Side-chain swaps in a nanobody against a UPF0235 protein

The starting design was a 112-residue nanobody modelled against UPF0235 protein HND53_08985 from Pseudomonadota, or possibly one domain of it. All structures and changes in binding described here came from computation, and none was checked by experiment. Residues are numbered sequentially along each chain, not by an antibody scheme.

Target sequence: MSFYDWQDKNLLLKLHVQPRAKENSIVGIYNDNLKLKIKSPPVENKANKEIASYLAKEFSVTKSNVELISGQLNRDKKFLVKGVNVLPEWFKDLTE

Starting nanobody: EVQLVESGGGLVQAGGSLRLSCVASGITGGLRNAAWYRQPPGNERDWVATIFGTLTFYADSVKGRFTVSRDNAKNTLYLQMNSLEPEDTATYYCWDNDYDIWGQGTLVTVSS

Computed backbone of the complex, before any changes:
Amino acid sequence: MSFYDWQDKNLLLKLHVQPRAKENSIVGIYNDNLKLKIKSPPVENKANKEIASYLAKEFSVTKSNVELISGQLNRDKKFLVKGVNVLPEWFKDLTE
Amino acid sequence: EVQLVESGGGLVQAGGSLRLSCVASGITGGLRNAAWYRQPPGNERDWVATIFGTLTFYADSVKGRFTVSRDNAKNTLYLQMNSLEPEDTATYYCWDNDYDIWGQGTLVTVSS
Repeated sequence: MSFYDWQDKNLLLKLHVQPRAKENSIVGIYNDNLKLKIKSPPVENKANKEIASYLAKEFSVTKSNVELISGQLNRDKKFLVKGVNVLPEWFKDLTE
Repeated sequence: EVQLVESGGGLVQAGGSLRLSCVASGITGGLRNAAWYRQPPGNERDWVATIFGTLTFYADSVKGRFTVSRDNAKNTLYLQMNSLEPEDTATYYCWDNDYDIWGQGTLVTVSS
């Protein structure tokens, strides 16, 4: 139903990932998932590592606090962001 | 060399239970960030459960029935599967996120 779920300060995000984009960006919501464009080639560890790095920057947490939970081989992925204290504007815009 | 070996699969009737094991060898401290996936016959590999440190996560289809756990002393990841349904029939794979390695899989067949 929703692209996100909270467990205290830990944020679980459901993503639909579009690889091979010109730049990393949040596009909006697609089928109840947060649609994310990423520069990396499709699938594999490169894409997952770039998503983790991007989310870490967006939520102002260290990269070790962002982990792939599900969807290692799929474009539909779940990531956990631990210790969230600050929300990016796009998150507030999509969840208000 | 680094290897993951799954075991514990087999034939079980609906409503039954199985416990899968995944043993990591060649790795000190492996399977801290690890997951179970499954591939039903003729389908893609789907996520089942993840362990990340002390946190666990489950696909909706298995919540309340499956439990993932880890024994650090044995370097082993477990999947306890209860109340099995025919839809749980699949080859189950263990994956270590930190090393990005997969096991060879263990077949689970659930009959009606």

The nanobody lay along a target strand and the loop that follows it. Its framework residue Trp47 and CDR2 residue Thr50 hydrogen-bonded to the backbone of target Ile69, and framework Tyr37 to that of Gly71 and Gln72. Binder Arg45 and Trp102 rested against target Leu73. In CDR2, Phe52 and Phe57 shared target Leu80, while in CDR3, Trp95 met target Leu68 and Gln72, and Asp100 reached target Asn45 and Gln72. Every swap below was made in the nanobody.

1. The first mutant changed alanine 34 to methionine, glycine 53 to aspartate and aspartate 100 to glycine. Of the old residues, only Asp100 engaged the target, hydrogen-bonding to Asn45 and Gln72. Predicted affinity rose, and this became the running best. Asp53 formed a salt bridge with target Lys82, and binder Arg32 gained one with target Glu67. Met34 made no lasting contact, Gly100 only grazed Asn45, and binder Trp47 and Trp95 each lost a contact. The new charge pairs may have outweighed the losses, though no swap was isolated.

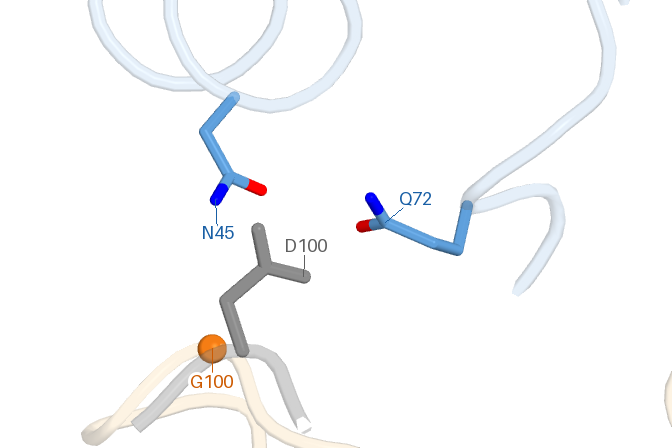
Aspartate 100 to glycine near target Asn45 and Gln72, with the old side chain gray, the new one orange and target residues blue. These views use one predicted model apiece and draw its polar contacts as dashes; the text goes by what most predictions agree on, which may be fewer bonds.

2. Next came aspartate 98 to asparagine and glycine 100 to asparagine. Asp98 had sat near the similarly negative target Glu67, and Gly100 had brushed target Asn45. The pair came out ahead in the prediction and was carried forward. Asn100 leaned on Asn45 and hydrogen-bonded to target Gln72, while Asn98 stayed clear of the target. Binder Asn33 and Trp95 also gained contacts with target Leu68. Added polar contacts, reduced repulsion or both could account for the gain.

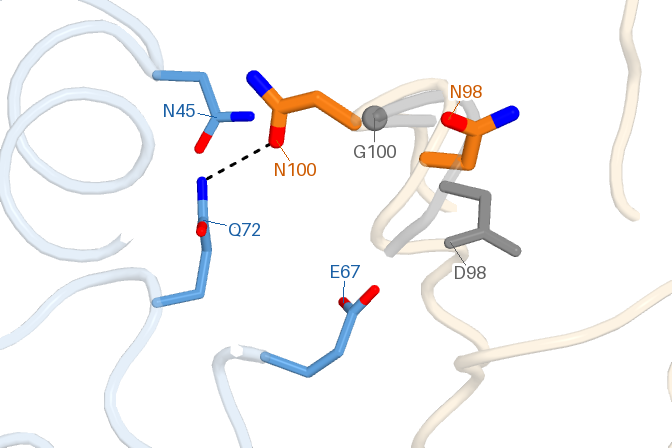
Glycine 100 to asparagine and aspartate 98 to asparagine, with target Asn45, Glu67 and Gln72.

3. This mutant combined aspartate 53 to phenylalanine, phenylalanine 57 to histidine and asparagine 100 to glutamine. The old residues had held target Lys82, a hydrophobic patch of Leu12, Ile69 and Leu80, and the Asn45 and Gln72 pair, respectively. It ranked far lower in the prediction and was dropped. No reliable binding position emerged. Removing a charge pair and making a hydrophobic contact more polar were both plausible costs, but the blame could not be divided.

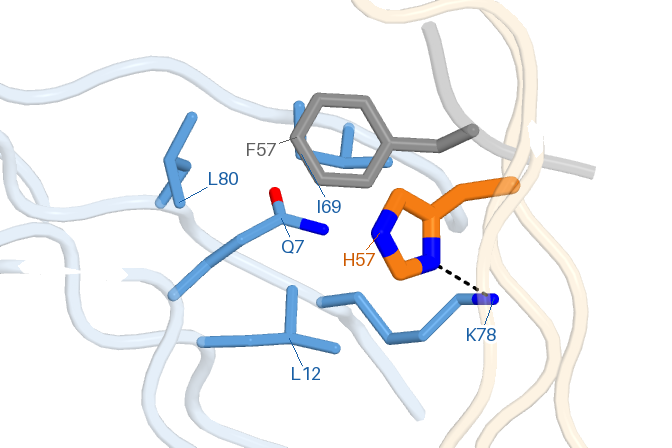
Phenylalanine 57 to histidine, with target Gln7, Leu12, Ile69, Lys78 and Leu80.

4. A single swap in CDR1 took asparagine 33 to methionine. Asn33 had hydrogen-bonded to target Glu67 and the backbone of Leu68. Predicted affinity fell sharply, leaving the running best unchanged. The complex could not be modelled with confidence, probably because methionine is longer and lacks the amide that made those bonds.

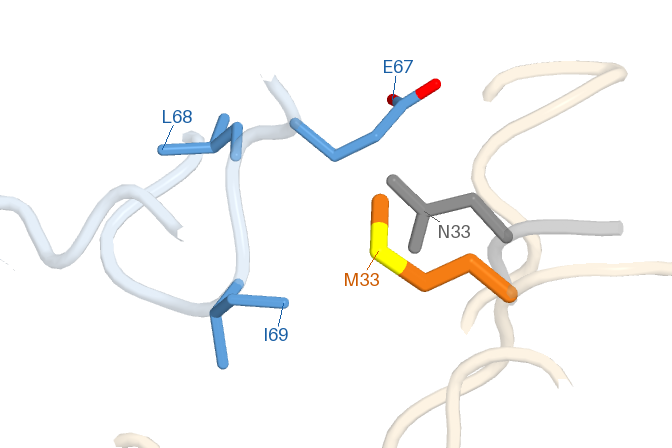
Asparagine 33 to methionine, with target Glu67, Leu68 and Ile69.

5. The swaps here were arginine 32 to glutamate, tryptophan 95 to leucine and asparagine 97 to leucine. Arg32 and Asn97 had both bonded to target Glu67, and Trp95 had covered target Leu68 and Gln72. The calculation disfavored the mutant, and it was set aside. Glu32 lost touch with the target, Leu95 kept only Gln72, and Leu97 made glancing contacts. Binder Asn33 also lost its backbone bond. Stripping Glu67 of two partners may have contributed, as may the smaller side chain at 95.

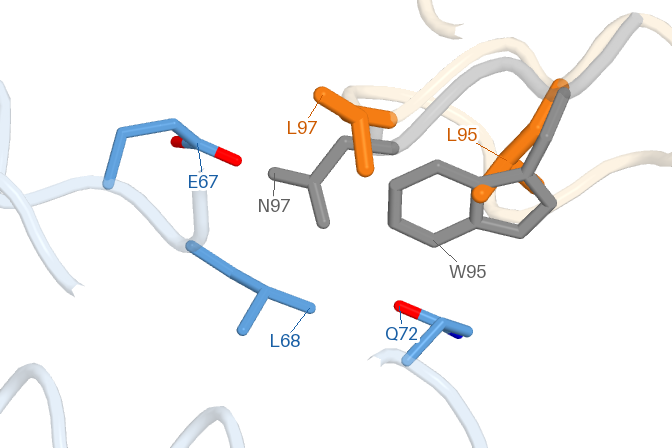
Asparagine 97 to leucine and tryptophan 95 to leucine, with target Glu67, Leu68 and Gln72.

6. Changing tryptophan 95 to arginine replaced only the ring that lay against target Leu68 and Gln72. The predicted effect was strongly negative, so tryptophan stayed. Arg95 hydrogen-bonded to Gln72 but left Leu68, and binder Arg45, Asn97 and Asn100 each lost an interaction. A flexible, charged chain seemed a poor substitute for a broad ring that may also have steadied its neighbors.

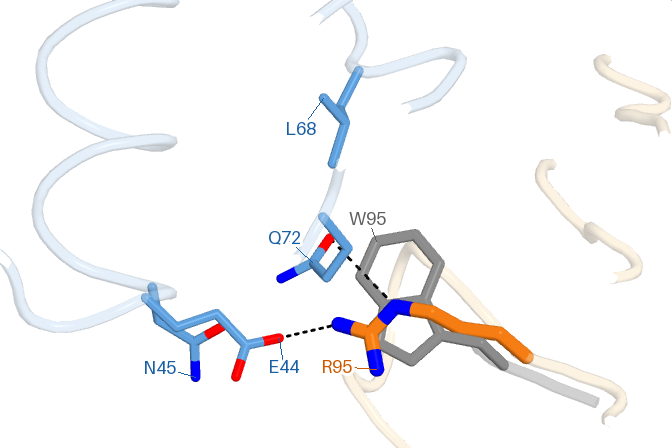
Tryptophan 95 to arginine, with target Glu44, Asn45, Leu68 and Gln72.

7. This mutant paired asparagine 33 to tryptophan with asparagine 100 to glutamine. Asn33 had bonded to target Glu67 and Leu68, and Asn100 to target Gln72. It came out far behind in the prediction and was discarded. Its placement on the target was uncertain. A bulky ring at 33 may have crowded the strand, though the longer amide at 100 could also have mattered.

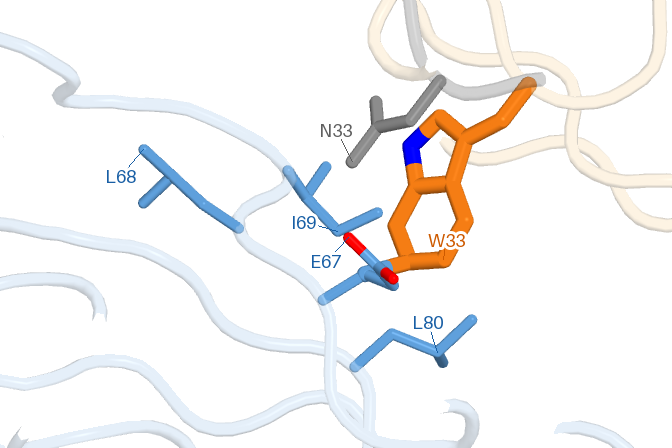
Asparagine 33 to tryptophan, with target Glu67, Leu68, Ile69 and Leu80.

8. Swapping aspartate 53 to arginine reversed the charge of the residue paired with target Lys82. Predicted affinity dropped steeply, and Asp53 was retained. No dependable complex was found. The likely cause was that an attraction to the lysine had become a repulsion.

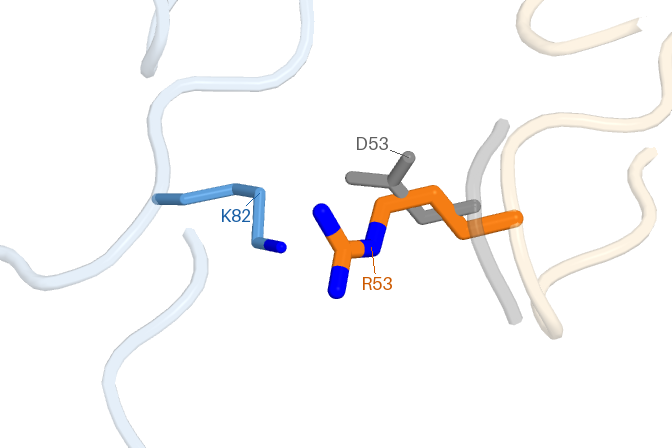
Aspartate 53 to arginine, with target Lys82.

9. The next swap was asparagine 33 to tyrosine, again at the residue bonded to target Glu67 and the Leu68 backbone. The calculation strongly disfavored it, and the running best stood. The model settled on no convincing arrangement. Tyrosine can hydrogen-bond, but its hydroxyl sits at the far end of a ring, so the site appeared to need short reach as well as polarity.

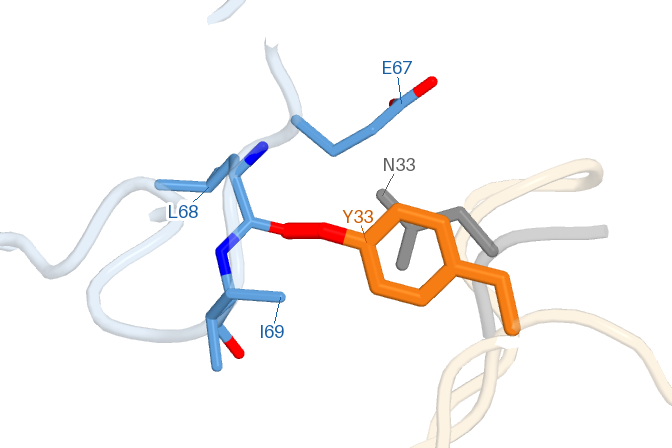
Asparagine 33 to tyrosine, with target Glu67, Leu68 and Ile69.

10. This mutant changed phenylalanine 52 to leucine. The ring had spanned target Glu67, Ile69, Leu80 and Lys82. It ranked higher in the prediction and became the running best. Leu52 touched only Glu67 and Ile69, and binder Asn97 lost its bond to Glu67, so the contacts did not explain the gain. A smaller hydrophobic side chain may simply have fitted more easily beside the salt bridges.

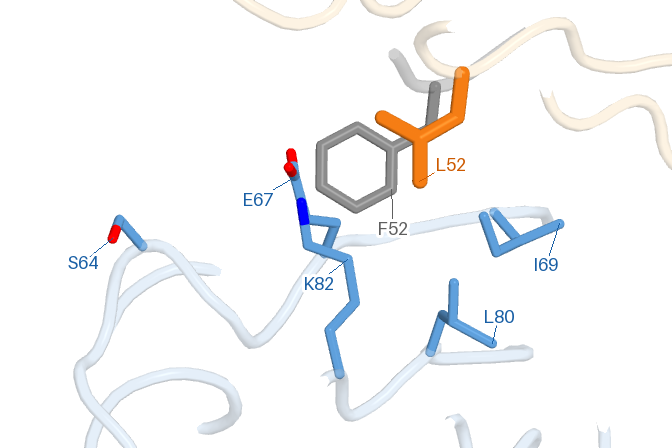
Phenylalanine 52 to leucine, with target Ser64, Glu67, Ile69, Leu80 and Lys82.

11. Three swaps followed: threonine 50 to lysine, leucine 55 to isoleucine and tryptophan 95 to threonine. Thr50 had bonded to the target's Ile69 backbone, Leu55 had skimmed its Gln7, Asn10 and Leu80, and Trp95 had covered its Leu68 and Gln72. Predicted affinity fell a long way, and none was kept. With no trustworthy structure to inspect, a long charged chain at 50 and the missing ring at 95 were both suspects.

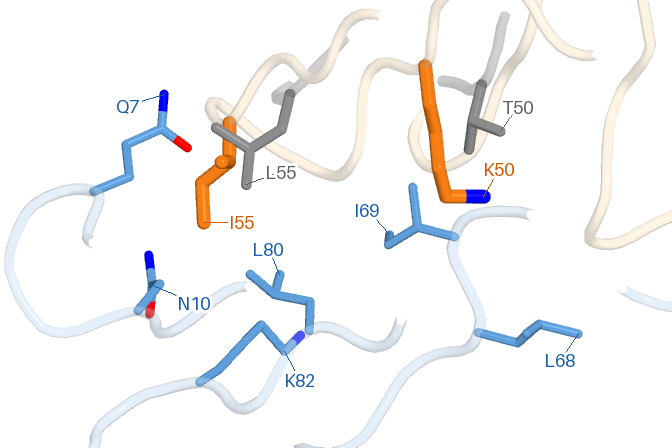
Threonine 50 to lysine and leucine 55 to isoleucine, with target Gln7, Asn10, Leu68, Ile69, Leu80 and Lys82.

12. This mutant carried arginine 32 to histidine, leucine 52 to asparagine and tryptophan 95 to glutamine. Arg32 had paired with target Glu67, Leu52 had lain against Glu67 and Ile69, and Trp95 against Leu68 and Gln72. The predicted effect was negative, so the running best remained. Asn52 and Gln95 hydrogen-bonded to Glu67 and Gln72, respectively, but His32 disengaged and binder Asp53 lost its salt bridge. Contacts from binder Asn33 and Arg45 went too. The new hydrogen bonds apparently did not repay the lost charge pairs and hydrophobic contact.

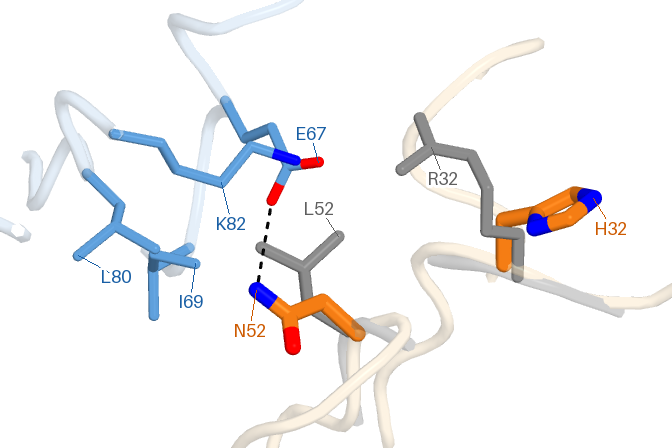
Leucine 52 to asparagine and arginine 32 to histidine, with target Glu67, Ile69, Leu80 and Lys82.

13. The swaps glycine 29 to phenylalanine and threonine 54 to serine altered two residues with no persistent hold on the target. Predicted affinity was essentially unchanged, and neither was adopted. The new side chains did not engage the target either, which probably explained the indifference.

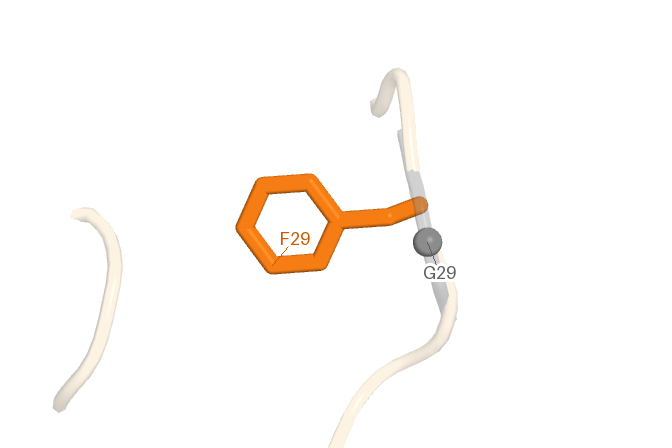
Glycine 29 to phenylalanine, with no target residue near enough to draw.

14. Here threonine 54 to serine accompanied asparagine 98 to aspartate, and neither old residue had a regular target contact. The mutant ranked about level in the prediction and was not taken up. Asp98 again sat near target Glu67, and binder Asn33, Trp95 and Asn100 each lost a contact, so the structure did not explain the tie. The result hinted that removing this charge had mattered little in mutant 2.

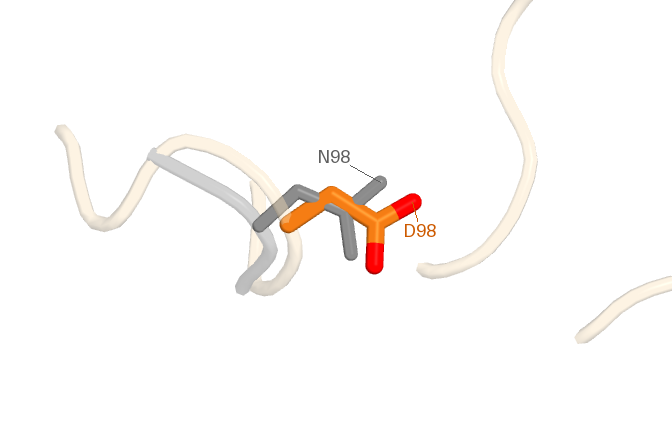
Asparagine 98 to aspartate, with no target residue close enough to show.

15. This mutant joined leucine 52 to phenylalanine with threonine 54 to serine. Leu52 had touched target Glu67 and Ile69, while Thr54 had stood apart. It came out behind in the prediction, and leucine stayed. Phe52 regained target Leu80 and Lys82, and binder Asn97 bonded to Glu67 again. Since Ser54 had appeared in two neutral mutants, the ring was the likelier cause, in agreement with mutant 10.

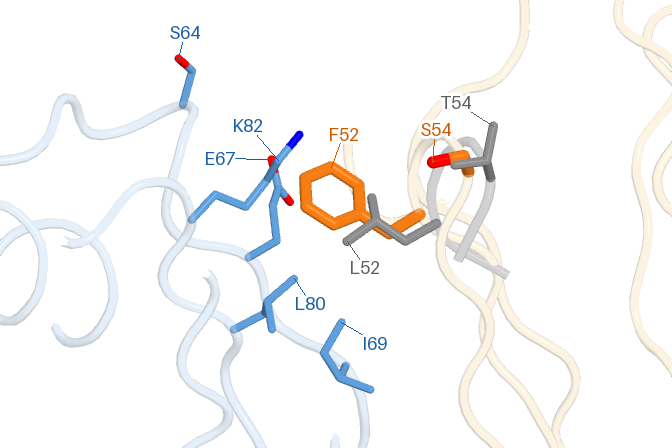
Leucine 52 to phenylalanine and threonine 54 to serine, with target Ser64, Glu67, Ile69, Leu80 and Lys82.

16. The swaps arginine 32 to lysine and asparagine 33 to glutamine changed two partners of target Glu67, the second also bonded to the Leu68 backbone. Predicted affinity fell heavily, and both were rejected. Lys32 kept the salt bridge and Gln33 the backbone bond, but Gln33 missed Glu67. Binder Asp53 also lost target Lys82, while Arg45 and Leu52 each lost a contact. Even similar side chains seemed to upset this network, though neither swap was tested alone.

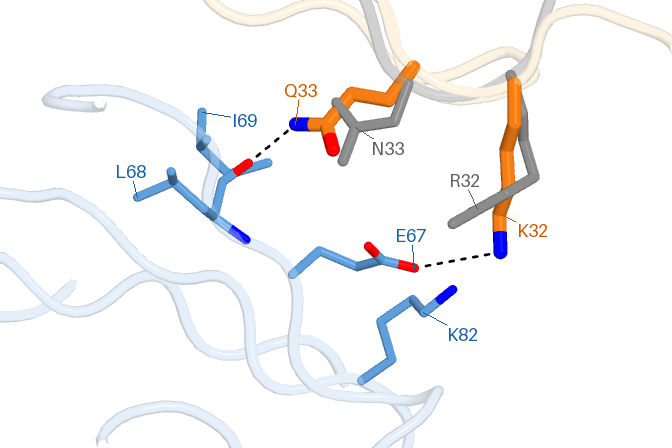
Arginine 32 to lysine and asparagine 33 to glutamine, with target Glu67, Leu68, Ile69 and Lys82.

17. This mutant combined threonine 50 to phenylalanine with tryptophan 95 to leucine. Thr50 had held target Ile69, and Trp95 target Leu68 and Gln72. It ranked much lower in the prediction and was not kept. The nanobody shifted, with Phe50 meeting target Leu12 and Ile69, binder residues 55 to 57 reaching toward the target's N-terminal end, and Leu95 detached. Binder Tyr37 lost its bonds to the Gly71 and Gln72 backbone. Extra bulk at 50 and less at 95 may together have tipped the nanobody out of place.

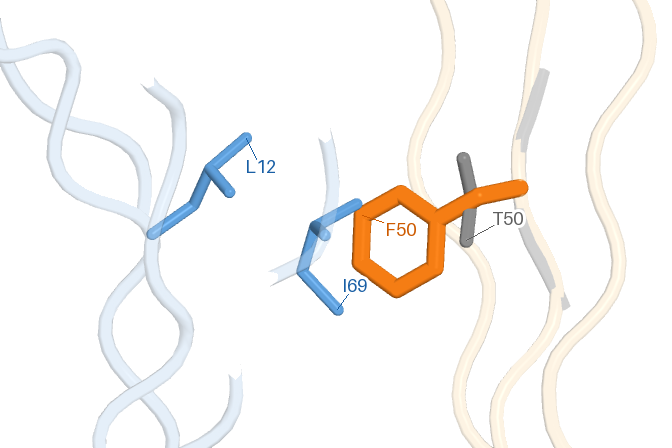
Threonine 50 to phenylalanine, with the old binder laid onto the new pose and target Leu12 and Ile69 drawn.

The best design overall was mutant 10, which differed from the start by Met34, Leu52, Asp53, Asn98 and Asn100. It ranked far above the start in the prediction, and its interface was modelled with confidence.

Final nanobody: EVQLVESGGGLVQAGGSLRLSCVASGITGGLRNMAWYRQPPGNERDWVATILDTLTFYADSVKGRFTVSRDNAKNTLYLQMNSLEPEDTATYYCWDNNYNIWGQGTLVTVSS

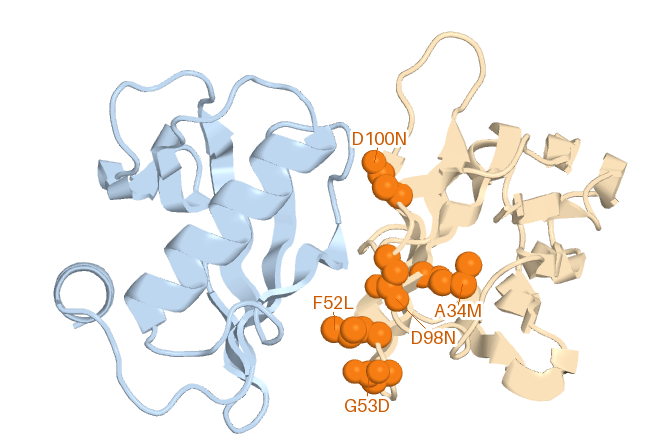
The final complex, with the target pale blue, the binder pale orange and side chains that differ from the start as orange spheres.

The predictions favored a binder that followed the target from Glu67 to Leu73 and satisfied its exposed backbone, using Asn33, Tyr37, Trp47 and Thr50. They favored complementary charges, with binder Arg32 facing target Glu67 and Asp53 facing Lys82, even though each also lay near a charge of its own sign. Hydrophobic contact came from Trp95 on target Leu68, Phe57 on the Leu12, Ile69 and Leu80 patch, and Arg45 and Trp102 on Leu73. At binder position 52, leucine was preferred to phenylalanine despite touching less, and Asn100 offered a short amide to target Asn45 and Gln72.

The clearest things to avoid, according to the calculations, were larger side chains at binder position 33 and arginine at 53 or 95. Every mutant that replaced Arg32, Thr50 or Trp95 fared worse, although the first two were never changed alone. The swaps tried at 29, 54 and 98 on the best design made little predicted difference.